# Mutations in an antibody Fv modelled against a bacterial DNA starvation/stationary phase protection protein

Target, DNA starvation/stationary phase protection protein: MKANIGIGEKQRDSLGTILNALLADEFVIYVKTRRFHWNVVGPDFGELHKFFESQYEALDEIVDEVAERARALDAISAGSLQEFLKLTRLKEQAGKNHDAGGMLAALLADHETVIRSLRKDLETAAKLGDAGTNDFLTGLMEQHEKMAWMLRSYLR

Starting Fv, with heavy and light chains each numbered sequentially: VH: QVQLVESGGGSVQPGRSLRLSCEASGFTFSDYTMHWVRQPPGKGLEWVSSIKSDSSRTAYADSVKGRFTISRDNARNSLYLQMNSLRLEDTAFYYCAKASGGYGSIFYALDYWGQGTLVTVSS VL: QSVLTQPPSASGTPGQRVTISCSGSSSDVNLNRAYWYQQLPGTAPKLLIYRATNRASGVPDRFSGSRSGTSASLAISGLRSEDEADYYCAANDILSPWRVVFGTGTKVTVL

A model of the two together, with the target as the first chain:
Amino acid sequence: MKANIGIGEKQRDSLGTILNALLADEFVIYVKTRRFHWNVVGPDFGELHKFFESQYEALDEIVDEVAERARALDAISAGSLQEFLKLTRLKEQAGKNHDAGGMLAALLADHETVIRSLRKDLETAAKLGDAGTNDFLTGLMEQHEKMAWMLRSYLR
Amino acid sequence: QVQLVESGGGSVQPGRSLRLSCEASGFTFSDYTMHWVRQPPGKGLEWVSSIKSDSSRTAYADSVKGRFTISRDNARNSLYLQMNSLRLEDTAFYYCAKASGGYGSIFYALDYWGQGTLVTVSS
Amino acid sequence: QSVLTQPPSASGTPGQRVTISCSGSSSDVNLNRAYWYQQLPGTAPKLLIYRATNRASGVPDRFSGSRSGTSASLAISGLRSEDEADYYCAANDILSPWRVVFGTGTKVTVL
């Protein structure tokens, strides 16, 4: 059954494309943050182990919310690793061993990339007449800004 | 048109249990996160718990975690709060409240509230 | 745990403007999207302001919200006797938005 929510099919397709690219990025950061949680070593292990856990728990929620936003617009949510790797704008450093500072810097760069994408995409949602998705993306941008600030604070 | 009606309050001794209910009408209950908020007589509002529309996520204030359980039955438009091991400090009006954002929203106001049900814990 | 601090009381005479502050750790709670509730004596809270500055349906325009980085404010212009109530700010935890933090509350008295 097609959605009848006051947004045309073209607009919903455009928003679905935005949301699925975002979902892929969110999932990449989520996996990377879990990897760093598993692999962090050094004098700050206890604090960083918990910090990375708190970060990927927030990202797990964000992944779910982005997928559900796409479904609320009657767009199909991407849901396979193959799709995520195709859609993401982020790079993984598969197999590369970072020290703790390298882990923090890699995550910070990813969050900043997503923040820039969100800043652009929330304007696109407004131009398409979808105030709901504009507000949704704005809220995610604020969450990522906090997460980036926390990462940046460790690097100082 | 939105209505939230709490029931199940009463007086109990410390260590006992109560179950609160909230009956919802006038909106699609299964689309919204629901909350319990309490207010001790003469004091401020304290958030207690929330439950996502599909029950996949629950959250609790630290003061009640491990003792209270939030649940919902979307087929019956009902929200519940099971309160175990009640303490004197749990004495409060308990409000049922609806989140303003629907499915696929992140940040919410509590846009509709019930009238509250009084729980008194005394020996 | 996050705490949102409000002055315990505020007062004014009819027609005056009363402002209530709400402050807390902006690293923990989303004060850019703060909410304000009015609670008249003996009644349930009522939403006044959402997303820091937007009035809920049916709320008179003499109620206004504002924000400044680390704080949010509620202003009541043209104060009336029926505005005598308790006022609460609230905000969601940024990383766990299902958690709500209420402010300590402000009793507004109309002199």
């Amino acid at each position: 059954m097609k959605a009848n929510i006051g947004i045309g099919e073209k607009q919903r397709d455009s928003l679905g494309t935005i949301l699925n690219a975002l979902l892929a990025d969110e999932f990449v950061i989520y996996v990377k943050t879990r990897r760093f949680h598993w692999n962090v070593v050094g004098p700050d292990f206890g604090e960083l182990h918990k910090f990375f856990e708190s970060q990927y728990e927030a990202l797990d929620e964000i992944v779910d919310e982005v997928a559900e936003r796409a479904r609320a617009l009657d767009a199909i949510s991407a849901g396979s690793l193959q799709e995520f790797l195709k859609l993401t704008r982020l790079k993984e450093q598969a197999g590369k061993n970072h020290d703790a500072g390298g882990m923090l810097a890699a995550l910070l760069a990813d969050h900043e990339t997503v923040i820039r994408s969100l800043r652009k995409d929330l304007e696109t949602a407004a131009k398409l007449g979808d105030a709901g998705t504009n507000d949704f993306l704005t809220g995610l941008m604020e969450q990522h800004e906090k997460m980036a600030w926390m990462l940046r604070s460790y690097l100082r | 048109q939105v209505q939230l009606v709490e029931s199940g309050g009463g007086s109990v001794q410390p260590g006992r249990s109560l179950r609160l209910s909230c009956e919802a009408s006038g909106f699609t209950f299964s689309d919204y996160t629901m909350h319990w908020v309490r207010q001790p007589p003469g004091k401020g509002l304290e958030w207690v718990s929330s439950i996502k529309s599909d029950s996949s996520r629950t959250a609790y204030a630290d003061s009640v975690k491990g003792r209270f359980t939030i649940s919902r039955d979307n087929a019956r438009n009902s929200l519940y709060l099971q309160m175990n091991s009640l303490r004197l400090e749990d004495t409060a009006f308990y409000y049922c409240a609806k989140a303003s954002g629907g499915y696929g929203s992140i940040f919410y106001a509590l846009d509709y509230w019930g009238q509250g049900t009084l729980v008194t814990v005394s020996s | 745990q996050s705490v949102l601090t409000q002055p315990p009381s505020a007062s004014g005479t009819p027609g005056q403007r009363v402002t209530i502050s709400c402050s807390g750790s902006s690293s923990d709670v989303n004060l850019n999207r703060a909410y304000w509730y009015q609670q008249l004596p003996g009644t349930a809270p009522k939403l006044l302001i959402y997303r820091a500055t937007n009035r809920a349906s049916g709320v008179p325009d003499r109620f206004s919200g504002s924000r400044s980085g680390t704080s949010a404010s509620l202003a009541i212009s043209g104060l009336r006797s029926e505005d005598e109530a308790d006022y609460y700010c609230a905000a969601n935890d940024i990383l766990s938005p299902w958690r709500v933090v209420f402010g300590t509350g402000t009793k507004v008295t109309v002199l």

All structures and binding outcomes described here were predicted by computation, and none was measured in an assay.

## Heavy G101A and light W98R

With heavy G101A and light W98R, predicted binding was greatly improved, and this mutant became the template for further mutations. In CDR-L3, light Trp98 had rested against target Glu65, whereas arginine formed salt bridges with target Glu61 and Glu65. Heavy Arg57 exchanged its bridge to target Glu65 for one to Asp60. Heavy residue 101, in CDR-H3, made no lasting contact in either form. Charge pairing was the likelier source of the gain, although the mutations were not separated here.

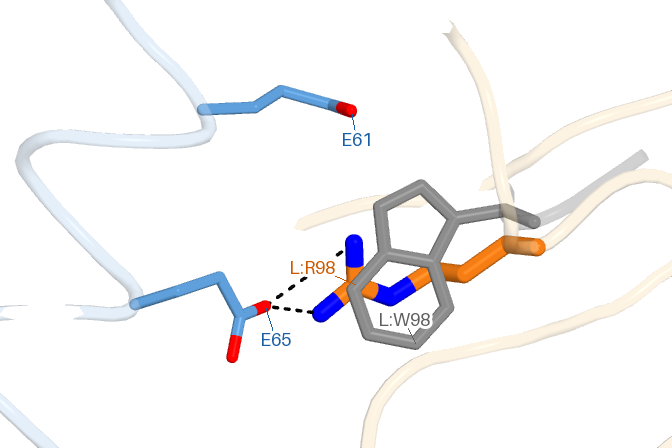
Light W98R with target Glu61 and Glu65, showing the old side chain in gray, the new one in orange and target residues in blue. Each close-up shows one of several predicted models, with close polar atoms joined by dashes; the description keeps to bonds found in a majority of the models.

## Light I94L

Light I94L was predicted to be neutral, so the template was kept. Leucine preserved this CDR-L3 position's backbone hydrogen bond to target Gln143 and its packing against Gln143 and Lys146, and also reached Glu142. Light Arg51 lost its salt bridge to target Asp135. The two aliphatic isomers appeared to serve about equally well.

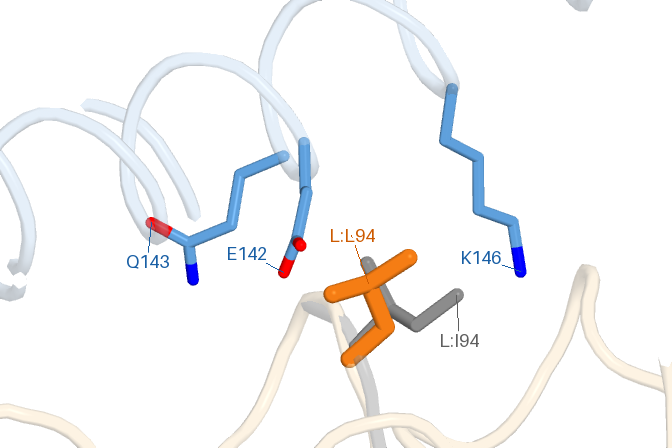
Light I94L with target Glu142, Gln143 and Lys146.

## Light R33P and light P97G

The mutant carrying light R33P and P97G was expected to be a much weaker binder and was discarded. In CDR-L1, light Arg33 had formed salt bridges with target Asp135 and Glu142 and a hydrogen bond to the Asp135 backbone. Light Pro97, in CDR-L3, had only grazed target Glu61 and Gln143. The mutant could not be placed reliably on the target, so its contacts were unknown. Lost charge pairing or altered loop shapes could have been responsible.

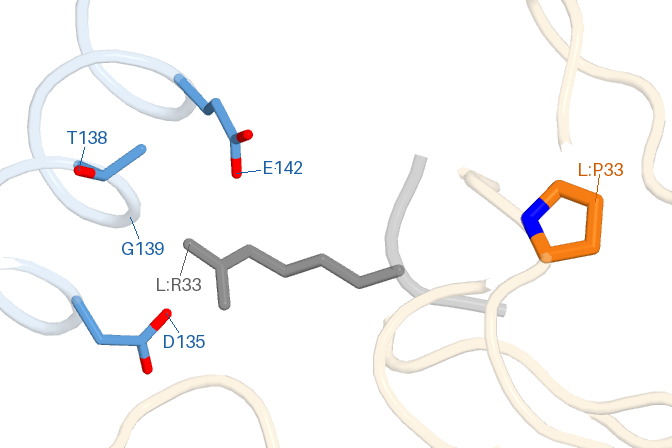
Light R33P, overlaid on the template's pose, with target Asp135, Thr138, Gly139 and Glu142.

## Heavy F107R and light R98N

Combining heavy F107R with light R98N reduced predicted binding, and the template stood. In CDR-H3, heavy Phe107 had lain against target Gly139 and Gln143; arginine instead paired with target Glu65 and contacted Phe136. Light Asn98 offered a hydrogen bond to target Glu61 in place of the former salt bridges. Relocating the positive charge apparently did not compensate for what was removed, but neither mutation could be blamed alone.

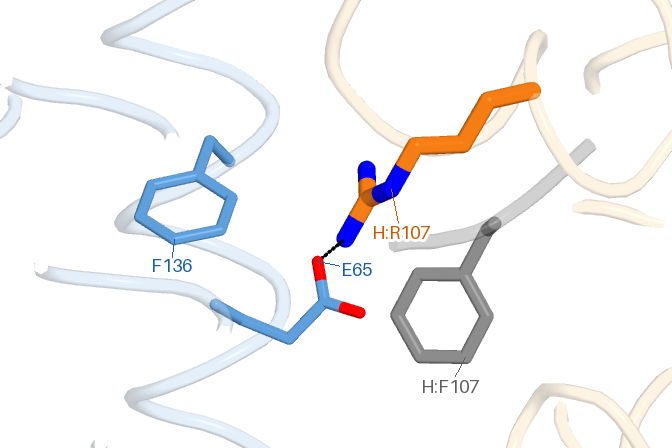
Heavy F107R with target Glu65 and Phe136, with the template overlaid on the mutant's pose.

## Light S96D

Light S96D was predicted to be strongly deleterious and was not kept. Light Ser96, in CDR-L3, had made no persistent target contact, and no dependable binding geometry emerged for the mutant. Repulsion from target Glu61 was conceivable, but the contacts did not establish a cause.

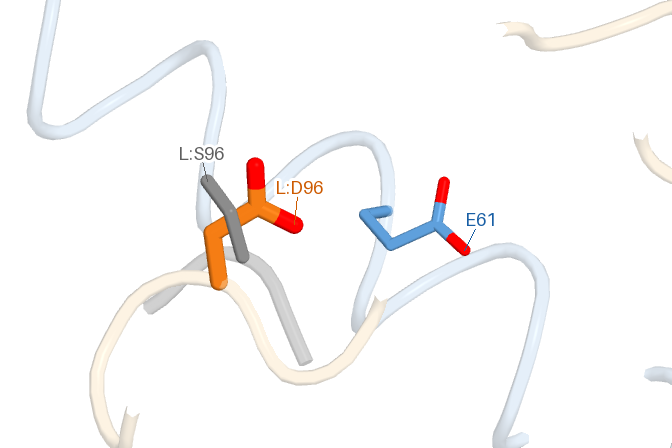
Light S96D with target Glu61.

## Light S96G

Light S96G greatly reduced predicted binding, so serine stayed. Glycine only brushed target Glu61, while heavy Phe107 lost contact with target Gln143 and light Asp28 lost its salt bridge to target Lys146. Because glycine is uncharged, repulsion could not explain both mutants at this position. A role for serine in maintaining the shape of CDR-L3 would fit both.

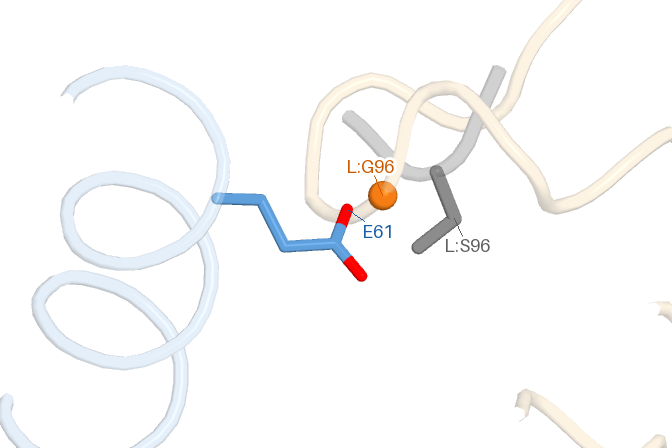
Light S96G with target Glu61.

## Light R98K

Light R98K left predicted binding essentially unchanged, and the template retained arginine. Lysine kept the salt bridge to target Glu65 but not that to Glu61. This suggested that a positive charge near target Glu65 mattered more than arginine's broader guanidinium group.

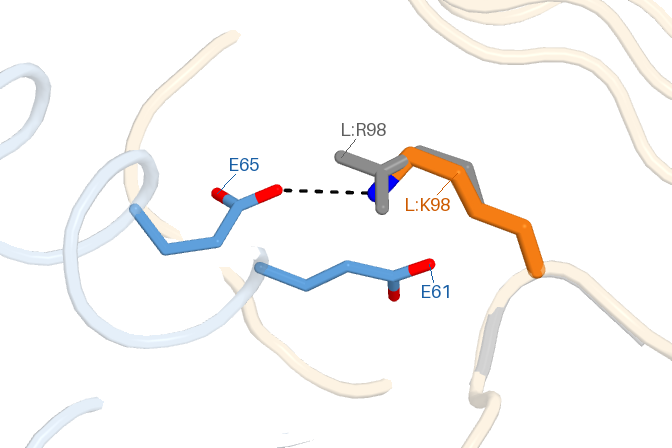
Light R98K with target Glu61 and Glu65.

## Heavy S56G and light P97L

Together, heavy S56G and light P97L were expected to hurt considerably, and neither was adopted. Heavy Ser56, in CDR-H2, had made only marginal contact with target Asp64, as had light Pro97 with target Glu61 and Gln143. The mutant's placement was uncertain, leaving the loss unexplained by contacts. Both mutants lacking light Pro97 fared badly, hinting at a structural role, but each carried another mutation.

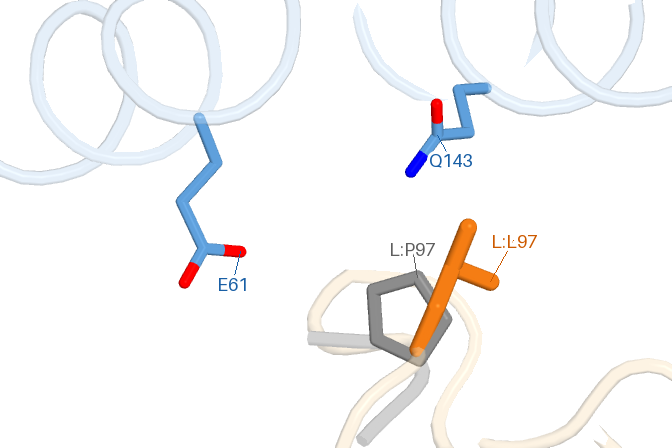
Light P97L, overlaid on the template's pose, with target Glu61 and Gln143.

## Heavy Y103I

Heavy Y103I was predicted to be beneficial and entered the template. In CDR-H3, heavy Tyr103 had leaned on target Glu68, whereas isoleucine only skimmed Glu68 and Ala72. Meanwhile, heavy Phe107 gained packing against target Phe136 and Leu140, and light Ser27 lost contact with target Trp149. The smaller side chain may have let the loop settle against the target's hydrophobic patch.

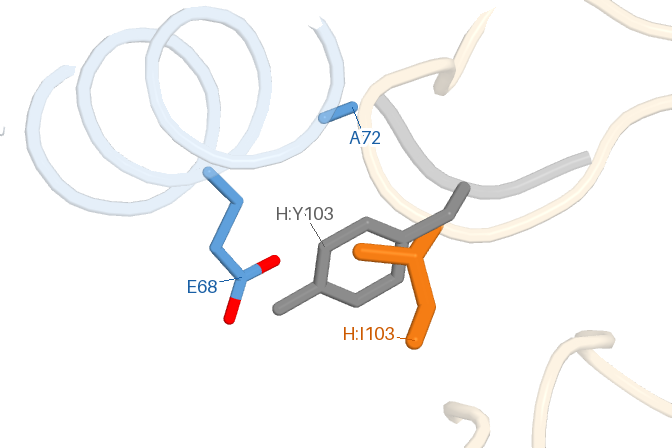
Heavy Y103I with target Glu68 and Ala72.

## Heavy F107Y

The heavy F107Y mutant was expected to be a weaker binder than the new template and was set aside. Phenylalanine had covered target Phe136, Gly139, Leu140 and Gln143, of which tyrosine retained only Gly139. Heavy Ile106 shifted from target Glu65 to Phe136 and Leu140. The added hydroxyl was probably hard to accommodate on this largely nonpolar surface.

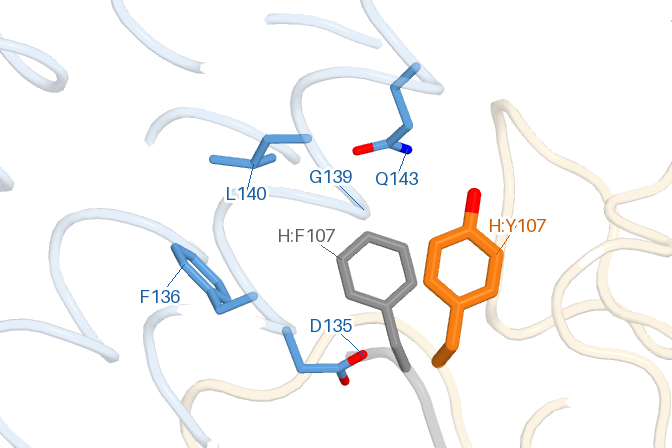
Heavy F107Y with target Asp135, Phe136, Gly139, Leu140 and Gln143.

## Heavy I103D

With heavy I103D, predicted binding was sharply reduced, and isoleucine was retained. Its glancing contacts with target Glu68 and Ala72 gave way to a carboxylate close to Glu68. Neighbouring heavy Gly104 also lost its backbone hydrogen bond to target Arg69. Repulsion between like charges plausibly disturbed the loop, a penalty that neither tyrosine nor isoleucine would incur.

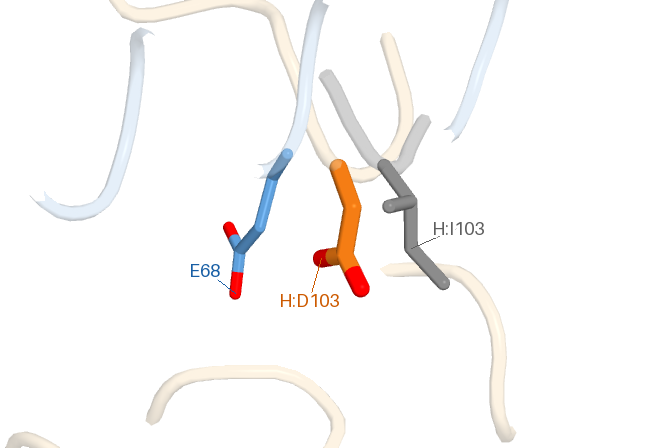
Heavy I103D with target Glu68.

## Heavy G104E and heavy S105T

Heavy G104E with S105T was predicted to be highly deleterious, leaving the template as it was. In CDR-H3, heavy Gly104 had made a backbone hydrogen bond to target Arg69, and heavy Ser105 had lightly met target Glu65, Arg69 and Phe136. Neither replacement held a stable contact. Added bulk, added negative charge or the loss of glycine's flexibility could each have contributed.

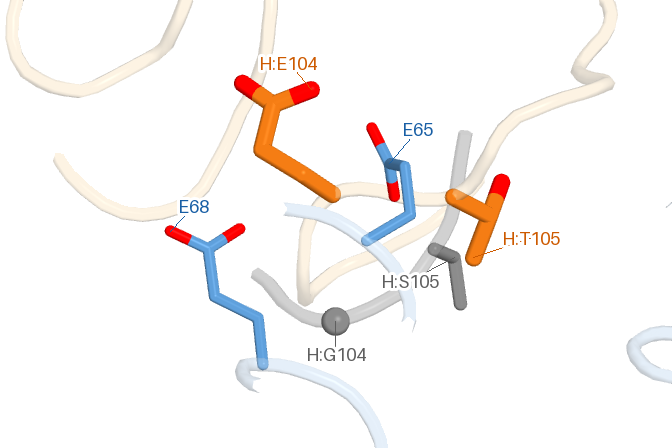
Heavy G104E and S105T with target Glu65 and Glu68, with the template overlaid on the mutant's pose.

## Light D28W and light L95N

Light D28W and L95N gave a mutant expected to be a far weaker binder, which was not carried forward. In CDR-L1, tryptophan traded the salt bridge to target Lys146 for contact with Met150. In CDR-L3, light Leu95 had nestled against target Gln143, Lys146 and Met147, whereas asparagine scarcely reached Ala58 and Gln143. Heavy Phe107 also lost much of its packing. The costs of losing a charge pair and a hydrophobic side chain could not be separated.

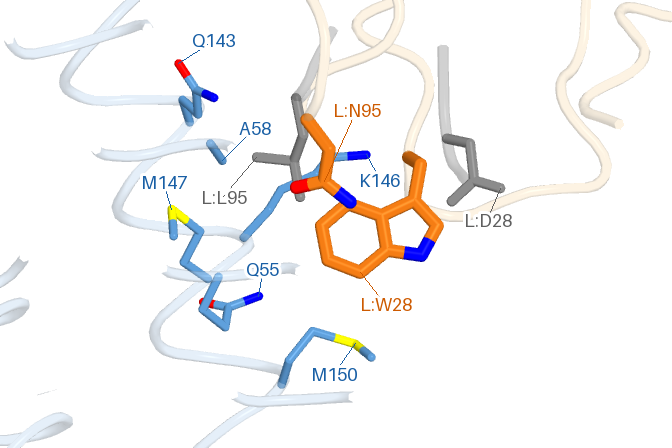
Light D28W and L95N with target Gln55, Ala58, Gln143, Lys146, Met147 and Met150.

## Heavy F107L and light R98Y

When heavy F107L was paired with light R98Y, predicted binding was greatly reduced, and both were dropped. Heavy Leu107 kept none of phenylalanine's packing against target Phe136, Gly139, Leu140 and Gln143. Light Tyr98 hydrogen-bonded to target Glu65 but could not form salt bridges. Both losses may have mattered, in unknown proportions.

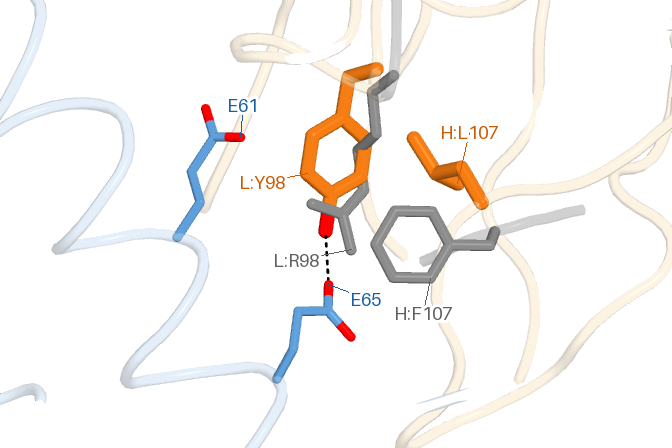
Heavy F107L and light R98Y with target Glu61 and Glu65, with the template overlaid on the mutant's pose.

## Light R98P

Light R98P was expected to hurt, and arginine remained. Proline gave up the salt bridges to target Glu61 and Glu65, keeping only faint contact with Glu61. Alongside the neutral lysine mutant, this supported a preference for positive charge here, although proline might also have altered the backbone.

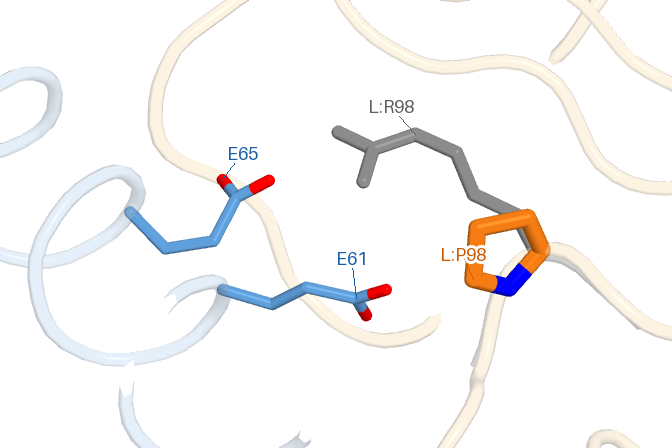
Light R98P with target Glu61 and Glu65.

## Heavy R57T

Heavy R57T was predicted to be severely deleterious and was rejected. From CDR-H2, heavy Arg57 had formed salt bridges with target Asp60 and Asp64 while lying against Glu61. Threonine merely grazed target Glu61, and CDR-H3 lost contacts with target Arg69 and Phe136. A short, neutral side chain seemed unable to span this acidic stretch of helix.

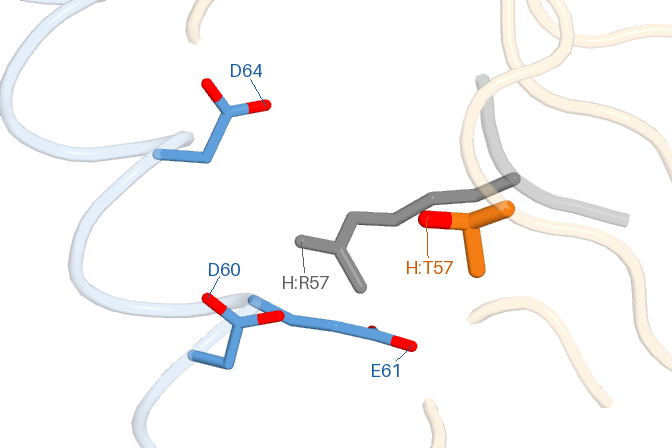
Heavy R57T with target Asp60, Glu61 and Asp64.

## Light V29P

Light V29P improved predicted binding and was incorporated into the template. Neither valine nor proline at this CDR-L1 position engaged the target consistently. Nearby light Ser27 gained a hydrogen bond to target Lys146, and heavy Ile106 left target Glu65 to take over Phe136 and Leu140 from heavy Phe107. The effect was presumably indirect, perhaps through proline holding CDR-L1 in a favourable shape.

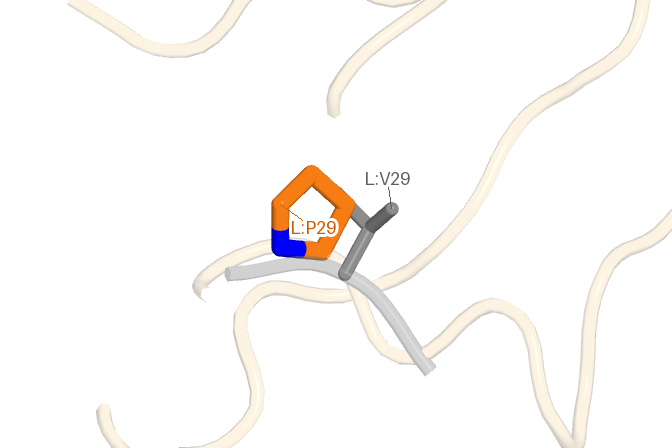
Light V29P, with no target residue near enough to be drawn.

## The design combining heavy G101A and Y103I with light V29P and W98R

The best design overall carried these four mutations. It was expected to be a much stronger binder than the starting Fv, and its interface was modelled with confidence.

Final sequence: VH: QVQLVESGGGSVQPGRSLRLSCEASGFTFSDYTMHWVRQPPGKGLEWVSSIKSDSSRTAYADSVKGRFTISRDNARNSLYLQMNSLRLEDTAFYYCAKASAGIGSIFYALDYWGQGTLVTVSS VL: QSVLTQPPSASGTPGQRVTISCSGSSSDPNLNRAYWYQQLPGTAPKLLIYRATNRASGVPDRFSGSRSGTSASLAISGLRSEDEADYYCAANDILSPRRVVFGTGTKVTVL

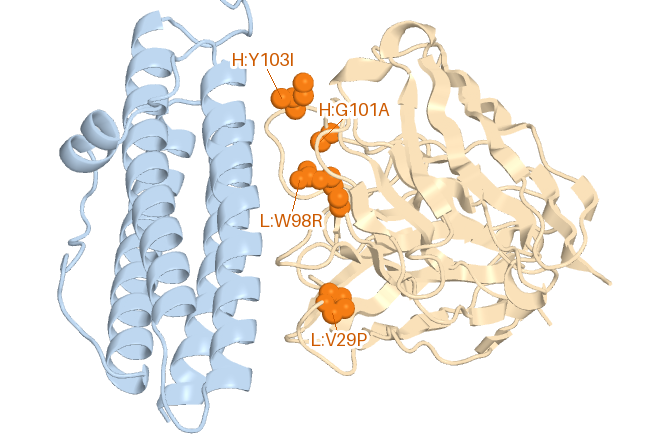
The whole final complex, with the target in pale blue, the Fv in pale orange and side chains differing from the start as orange spheres.

The predictions favoured long, positively charged side chains facing the target's acidic helix. Heavy Arg57 paired with target Asp60 and Asp64, and light Arg98 with target Glu61 and Glu65; lysine served about equally well at light position 98. Heavy Lys52 bridged target Asp64, Glu65 and Glu68, but was never varied.

On the target's helical surface from Phe136 to Met147, the models favoured hydrophobic packing, supplied by heavy Ile106 and Phe107, light Leu95, and isoleucine or leucine at light position 94. Charge pairs bordered this patch, light Arg33 with target Asp135 and Glu142 and light Asp28 with target Lys146, although these were probed only in double mutants. Positions with little direct contact also mattered, with isoleucine preferred at heavy 103, proline at light 29 and serine at light 96.

The predictions argued against an acidic residue at heavy 103 beside target Glu68, a hydroxyl on the heavy Phe107 ring, and removal of the positive charge at heavy 57 or light 98. More tentatively, since the evidence came from paired mutations, they favoured leaving heavy Gly104 and light Pro97 in place.